# Antibody substitutions against a Paenibacillus GNAT acetyltransferase

A helix-borne glutamate, hydrogen bonded to both backbone and side chain of the antibody's CDR-L3, marks this site on a Paenibacillus acetyltransferase (GNAT) family protein. All structures and binding outcomes here are computed, and none is measured.

Target sequence, possibly a single domain: MQKLLFTKGYRDHDKLRASFFELAANTFGIHFEEWYQQGCWGEGYVPFSYVDGDQVVANVSVNLLELIIHGEKYKAIQIGTVMTHPDYR

Starting Fv: VH: EVQLVESGGGLIQPGGSLRLSCSASEFTISGNYMTWVRQAPGKGLEWVSIIRHGRNAKYADSVKGRFSISRDDSRNTLYLQMNSLRAEDTAVYYCARLNSIYGSSSSDEGLDIWGQGTMVTVSS VL: QSALTQPPSASGSPGQSVTISCTGTRSDVGYGYFISWYQQHPGKAPKLIISENSKRPSGVPARFSGSKSGNRASLTVSGLQTEDEADYYCSSFSYFFLKEVFGTGTKVTVL

Here is the predicted structure of the unmutated complex.
Amino acid sequence: MQKLLFTKGYRDHDKLRASFFELAANTFGIHFEEWYQQGCWGEGYVPFSYVDGDQVVANVSVNLLELIIHGEKYKAIQIGTVMTHPDYR
Amino acid sequence: EVQLVESGGGLIQPGGSLRLSCSASEFTISGNYMTWVRQAPGKGLEWVSIIRHGRNAKYADSVKGRFSISRDDSRNTLYLQMNSLRAEDTAVYYCARLNSIYGSSSSDEGLDIWGQGTMVTVSS
Amino acid sequence: QSALTQPPSASGSPGQSVTISCTGTRSDVGYGYFISWYQQHPGKAPKLIISENSKRPSGVPARFSGSKSGNRASLTVSGLQTEDEADYYCSSFSYFFLKEVFGTGTKVTVL
């Protein structure tokens, strides 16, 4: 009956993006709309979500980073934006 | 023609009950969010309730506990059971489709199909 | 607050432009990312004319345009025609709460 879909990388999906922003606002008090409008959602930021219809109900994001430590470059993965809608906990 | 048709409105005394029906033509309600929106005479639009498959229905605070939205997918029909009716429930009741396609980035969000409305009058 | 605020009326002469504001708050339950706009002629059901802040559904004349910045959305009707005399409502749908809220409504008069 209730069917969750796994999805990722939906930067250009207007409805899923809006649901993601609302979940973040209600979970953390963080308002990602301006961050997105300023172009800050780049190719290195990838949300991995479960969705119920157009509603994002759980998420873990991966942020692909390049760190500079003592002048040397390293690839790193930061895990963030970990959230679950209250009705799905 | 894609169409929604409401029925079941009428005159009822306070404390009474009515059941509204909304029949859909040329699309299936099963894959859609379906809503009830009401409009008191001379007033603005007020969202009442929403339902979709696989989730509990949601209600406006003003009707919660008194109204129950349901659907019969085999009959392609949406219902609104209205109990404990009050004078402030007097309105034209519209059913509408919220255009929302699961996983689609291309859908125009909004109440894109409306019925003609059915009038509910709650008066002594 | 559960309603979006609109001016109660607006007017213009044929050929002019009319802009209607729709203002919410960030503390509003059900604050959504998308604003829709509806046109309602007397005795008729509302009709969706703007989707997702600025998209025009098929069949809506190009003279209708929408925009949103922060907690304020606007509907502009350019090249105003007599049939544009109607009530206009904004609305916002929350994916988080699965609830919709309508604006207070604006009566547009064509002079």

Numbering is sequential along each chain. Antibody residues carry VH or VL, and unprefixed residues belong to the target. The glutamate is E22. Around it, VL Y95 and VL F96 lie against the helix and nearby loops, while VH R52 and VH K58 form salt bridges with D52 and D87.

## VH S104Y and VL F97T

VH S104 grazes H13 and K15, and VL F97 just reaches N26. The variant is expected to reduce affinity. It cannot be placed reliably, and these light contacts do not explain the loss.

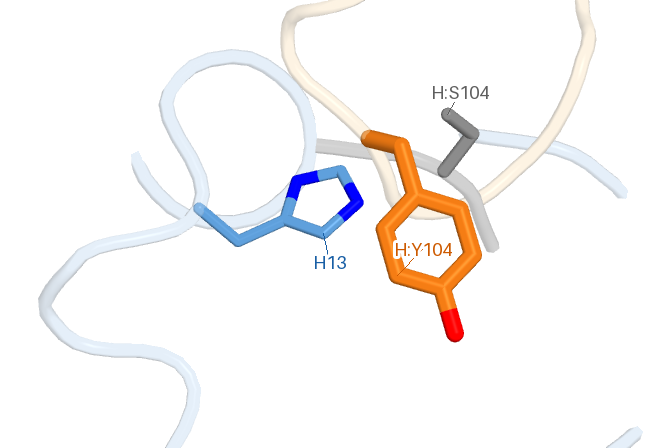
VH S104Y beside H13, with the old side chain gray, the new one orange and the target blue. The close-ups each come from a single predicted structure, whose polar contacts are dashed; some don't hold up in repeat predictions, and the text doesn't count them.

## VL F34N/Y95R

VL F34 rests on D14 and K15. VL Y95 covers K15, A18, S19 and D54, and its backbone bonds to E22 and Q55. The modelled interaction gets much weaker, with no dependable pose. Losing two rings and adding positive charge near K15 may both contribute.

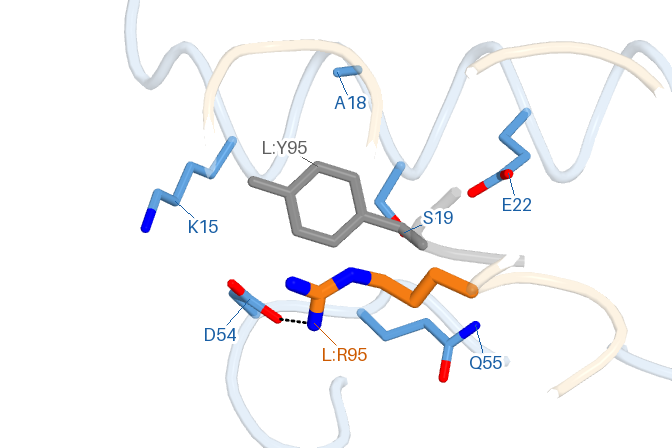
VL Y95R among K15, A18, S19, E22, D54 and Q55.

## VH G54S and VL S94N

VH G54 has no lasting target contact, whereas VL S94 hydrogen bonds to E22. The pair is predicted to be strongly deleterious. No clear binding mode emerges; either position may lack room for a larger side chain.

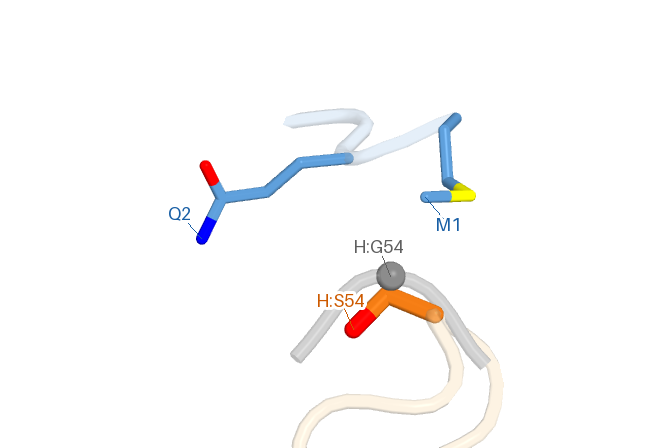
VH G54S overlaid on the parent's pose, near M1 and Q2.

## VH G54R and VL F96R

The same noncontacting glycine changes alongside VL F96, which lies against E22, L23, N26, H85 and P86. This variant is expected to be a far weaker binder. Its placement is uncertain, but a long, charged side chain may fit poorly at either site.

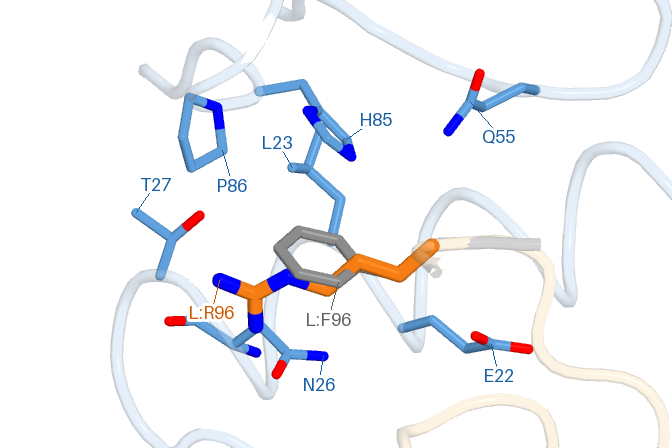
VL F96R overlaid on the parent's pose, near E22, L23, N26, H85 and P86.

## VH Y33P and VL Y31F

VH Y33 brushes D52 and D54, as VL Y31 does E33. The change is predicted to be neutral and is not kept. Neither new residue holds a contact. VH R52 gains hydrogen bonds to Q55 and Y88, perhaps offsetting one lost between VH S100 and D54.

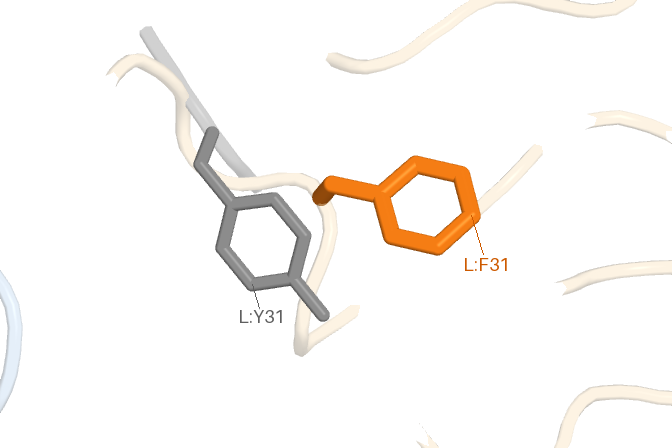
VL Y31F, with the parent overlaid on the new pose and no target residue near enough to draw.

## VH G103S/S105N

The VH G103 backbone bonds to H13, and VH S105 skims D12. Expected affinity stays about level, so the parent stands. The H13 bond survives and VH N105 bonds to the D14 backbone. That gain may be cancelled as VH S100 loses its D54 bond and VL F34 leaves K15.

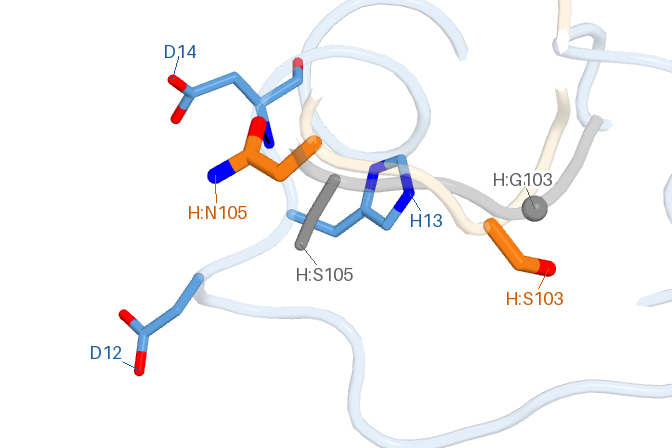
VH G103S/S105N beside D12, H13 and D14.

## VH G103F and VL R26A/Y33I/Y95F

VH G103 bonds to H13 and VL Y95 spans the helix and D54, while VL R26 and VL Y33 lightly touch H31 and E22, respectively. Together the substitutions are predicted to diminish binding sharply. Without a reliable structure, crowding near H13 and loss of the VL Y95 hydroxyl are only candidate causes.

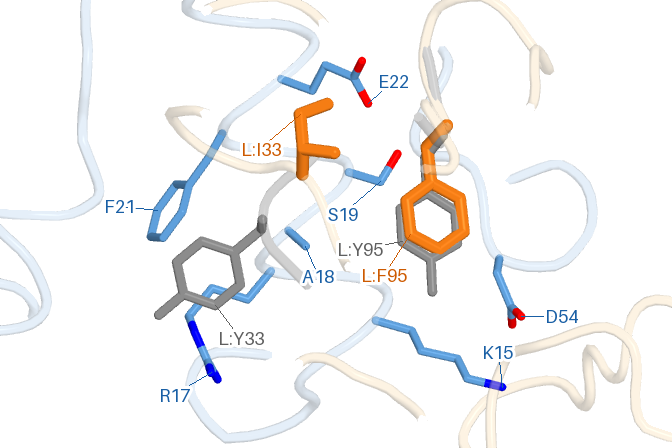
VL Y33I/Y95F with K15, A18, S19, F21, E22 and D54.

## VH Y33K/Y102R/S104A and VL Y33S

VH Y102 sits on G53; the other three make glancing contacts. The modelled interaction becomes far weaker, and its geometry is unresolved. Removing three tyrosines may cost more packing than new positive charges can recover near the acidic D52 and D54.

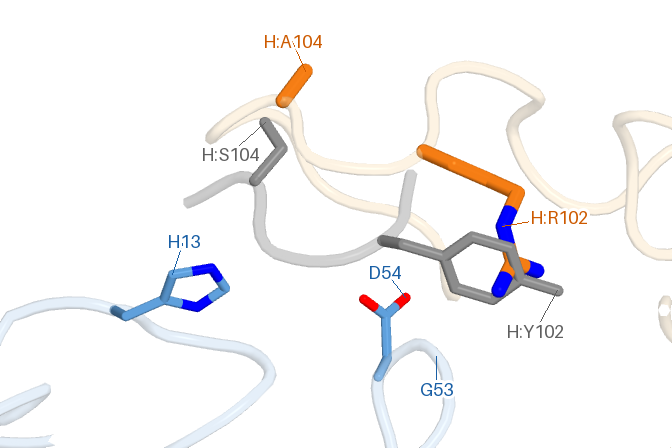
VH Y102R/S104A overlaid on the parent's pose, with H13, G53 and D54.

## VH Y102T/S105K/D108K and VL Y95H

VH Y102 meets G53, VH S105 grazes D12, VH D108 has no steady partner, and VL Y95 covers the helix and D54. The set is predicted to be neutral and is left behind. VH T102 stays on G53 and bonds to its backbone, while VH K105 leans on D12. VL H95 retains S19, D54 and the backbone bonds, suggesting that another polar ring can serve here.

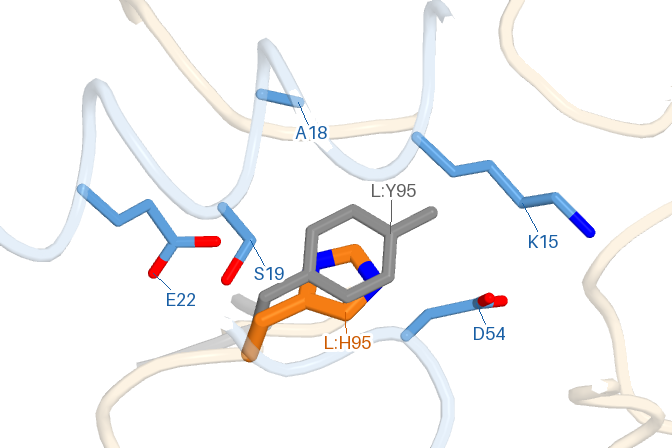
VL Y95H among K15, A18, S19, E22 and D54.

## VH Y33N/Y102F/S104L and VL Y95D

VH Y33 and VH S104 touch the target only lightly, while VH Y102 contacts G53 and VL Y95 reaches from K15 to D54. The variant is expected to reduce affinity greatly. No trustworthy pose results, though repulsion between VL D95 and nearby D54 or E22 is plausible.

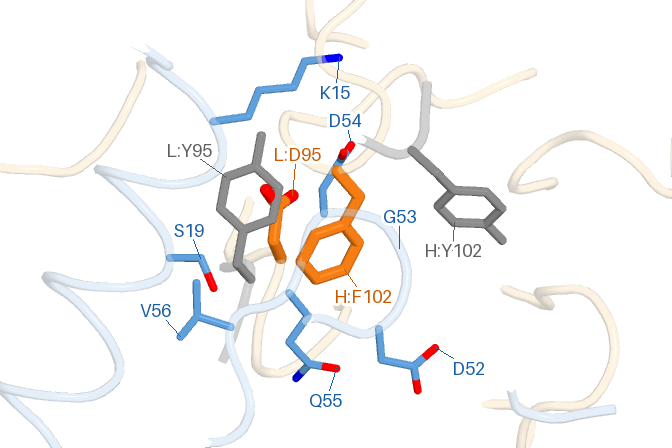
VH Y102F and VL Y95D overlaid on the parent's pose, near K15, S19, G53 and D54.

## VH R52Y and VL Y31F

VH R52 forms its salt bridge with D52, and VL Y31 brushes E33. The pair is predicted to boost binding and becomes the parent. VH Y52 settles on G53, and VH Y33 now rests against D54 and bonds to its backbone. VL F31 makes no steady contact. A closer fit around this loop may outweigh the lost salt bridge, although neither substitution is tested alone.

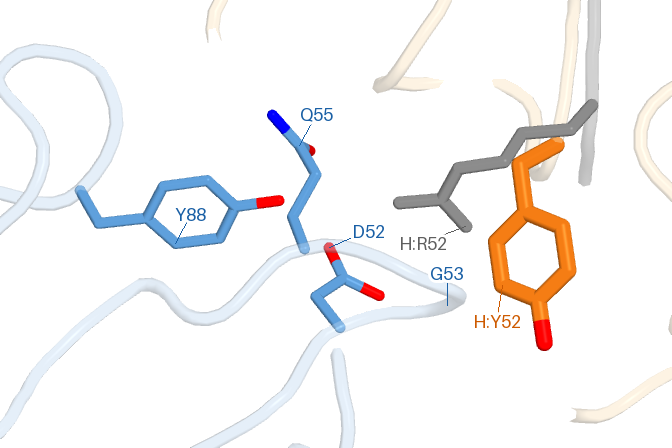
VH R52Y with D52, G53, Q55 and Y88.

## VH K58R/I101P

In the new parent, VH K58 pairs with D87 and VH I101 lies against K15. The modelled interaction gets weaker. VH R58 preserves the salt bridge, but VH P101 only grazes D54, and VL Y33 loses contact with F21. Reduced packing in this particular combination may be responsible.

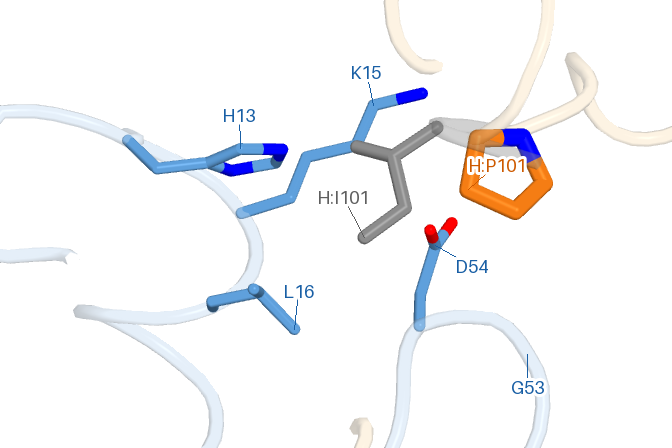
VH I101P near H13, K15, L16, G53 and D54.

## VL F93M/Y95F/F96Y/F97I

VL Y95 and VL F96 press against the surface around E22, flanked by VL F93 and VL F97, which skim E22 and N26. A much weaker binder is expected, and no convincing pose is found. The loop may be sensitive even to hydroxyl placement, but the four effects cannot be separated.

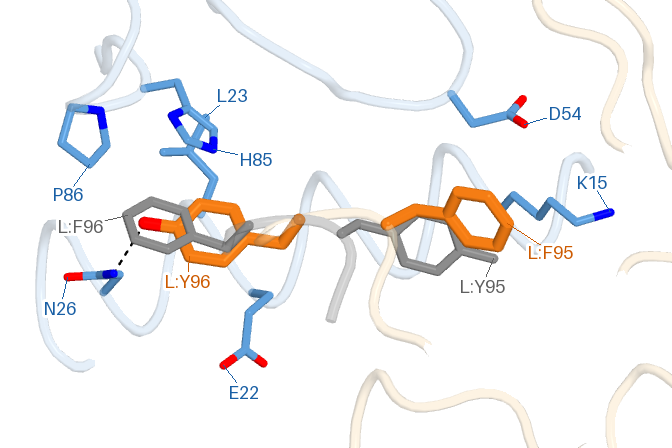
VL Y95F/F96Y with K15, E22, L23, N26, D54, H85 and P86.

## VH Y33R/N99K/I101A and VL Y95L

VH Y33 engages G53 and D54, VH N99 just reaches D54, and VH I101 and VL Y95 both contact K15. The combination is predicted to be deleterious. The pose shifts, and none of the new VH residues holds a contact. VL L95 keeps its backbone bonds but packs only against S19. New contacts from VH R55 to D52 and Q55 apparently fail to compensate.

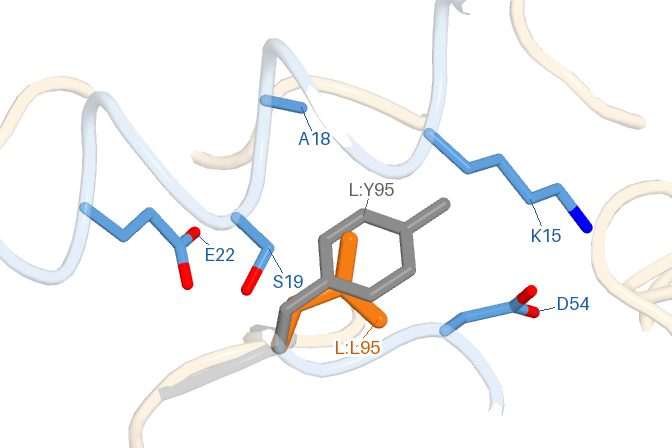
VL Y95L among K15, A18, S19, E22 and D54.

## VH I101G/S107W and VL R26Y/F96L

VH I101 contacts K15, which VH S107 also brushes. VL R26 rests on H31, and VL F96 lies between the helix and H85. These substitutions are predicted to diminish binding severely. The complex is too uncertain to reveal why; a more flexible CDR-H3 bearing a bulky tryptophan is one possibility.

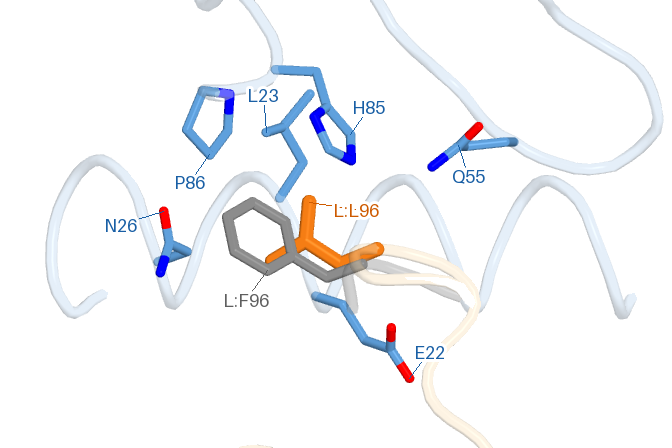
VL F96L with E22, L23, N26, Q55, H85 and P86.

## VH I29F/S105D and VL G30S/S94G

Of these four residues, only VL S94 has a steady contact, its hydrogen bond to E22. The variant is expected to enhance affinity, and all four substitutions pass into the parent. VL G94 scarcely reaches E22 and the others still lack partners, so contacts do not explain the gain. The serine's bond appears dispensable in this setting.

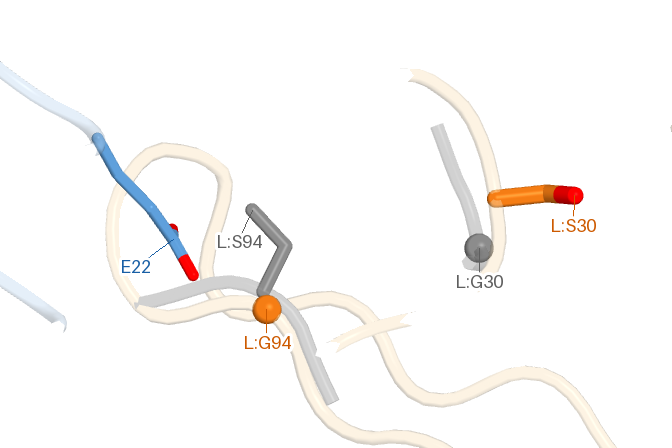
VL G30S/S94G shown with E22.

## VH I101P and VL F96S

VH I101 now lies against H13 and K15. VL F96 contacts E22, L23, N26, H85 and P86, with backbone bonds to E22, Q55 and H85. The pair is predicted to be beneficial and is kept.

In a shifted pose, VL S96 retains those backbone bonds and nestles against S19 and E22. The VH P101 backbone and VH S100 bond to K15, and VH Y102 bonds to D52. VH Y33 exchanges its packing and backbone contact with D54 for a bond to that side chain, while VH Y52 leaves G53. Since the proline also appeared in a variant predicted to bind less well, its value probably depends on context; the small serine may allow the antibody to reseat.

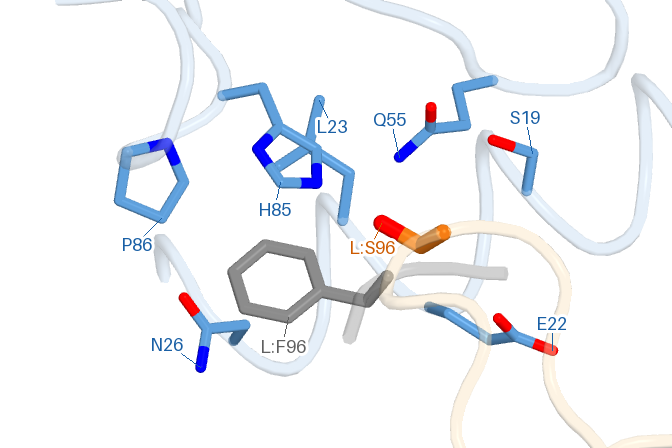
VL F96S with S19, E22, L23, N26, Q55, H85 and P86.

## VH I29F/R52Y/I101P/S105D and VL G30S/Y31F/S94G/F96S

These accumulated substitutions give the best design overall. It is expected to be a far stronger binder than the starting Fv, with moderate confidence in its modelled interface.

Final Fv: VH: EVQLVESGGGLIQPGGSLRLSCSASEFTFSGNYMTWVRQAPGKGLEWVSIIYHGRNAKYADSVKGRFSISRDDSRNTLYLQMNSLRAEDTAVYYCARLNSPYGSDSSDEGLDIWGQGTMVTVSS VL: QSALTQPPSASGSPGQSVTISCTGTRSDVSFGYFISWYQQHPGKAPKLIISENSKRPSGVPARFSGSKSGNRASLTVSGLQTEDEADYYCSSFGYSFLKEVFGTGTKVTVL

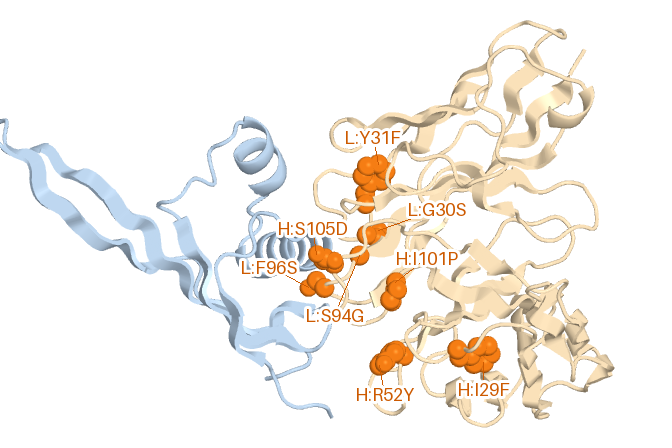
The whole final complex, with the target pale blue, the antibody pale orange and substituted side chains as orange spheres.

## What the target wants

The predictions favor a CDR-L3 backbone that hydrogen bonds to E22, Q55 and H85. Small residues suit VL 94 and VL 96 in the final combination, where VL F97 covers N26, H85 and P86 and VL L98 meets Q55. VL 95 appears to prefer a polar ring, either tyrosine or possibly histidine. Aromatic VL Y33 and VL F34 cover the helix around A18.

On the heavy chain, the predictions favor hydrogen bonds to K15 from VH S100, VH S104 and the VH P101 backbone. Tyrosines at VH 33 and VH 102 engage D54 and D52, and VH K58 supplies a positive partner for D87.

They disfavor variants carrying arginine, aspartate, phenylalanine or leucine at VL 95; arginine, tyrosine or leucine at VL 96; asparagine at VL 94; or serine or arginine at VH 54. Every variant combines substitutions, so each of these preferences remains an inference.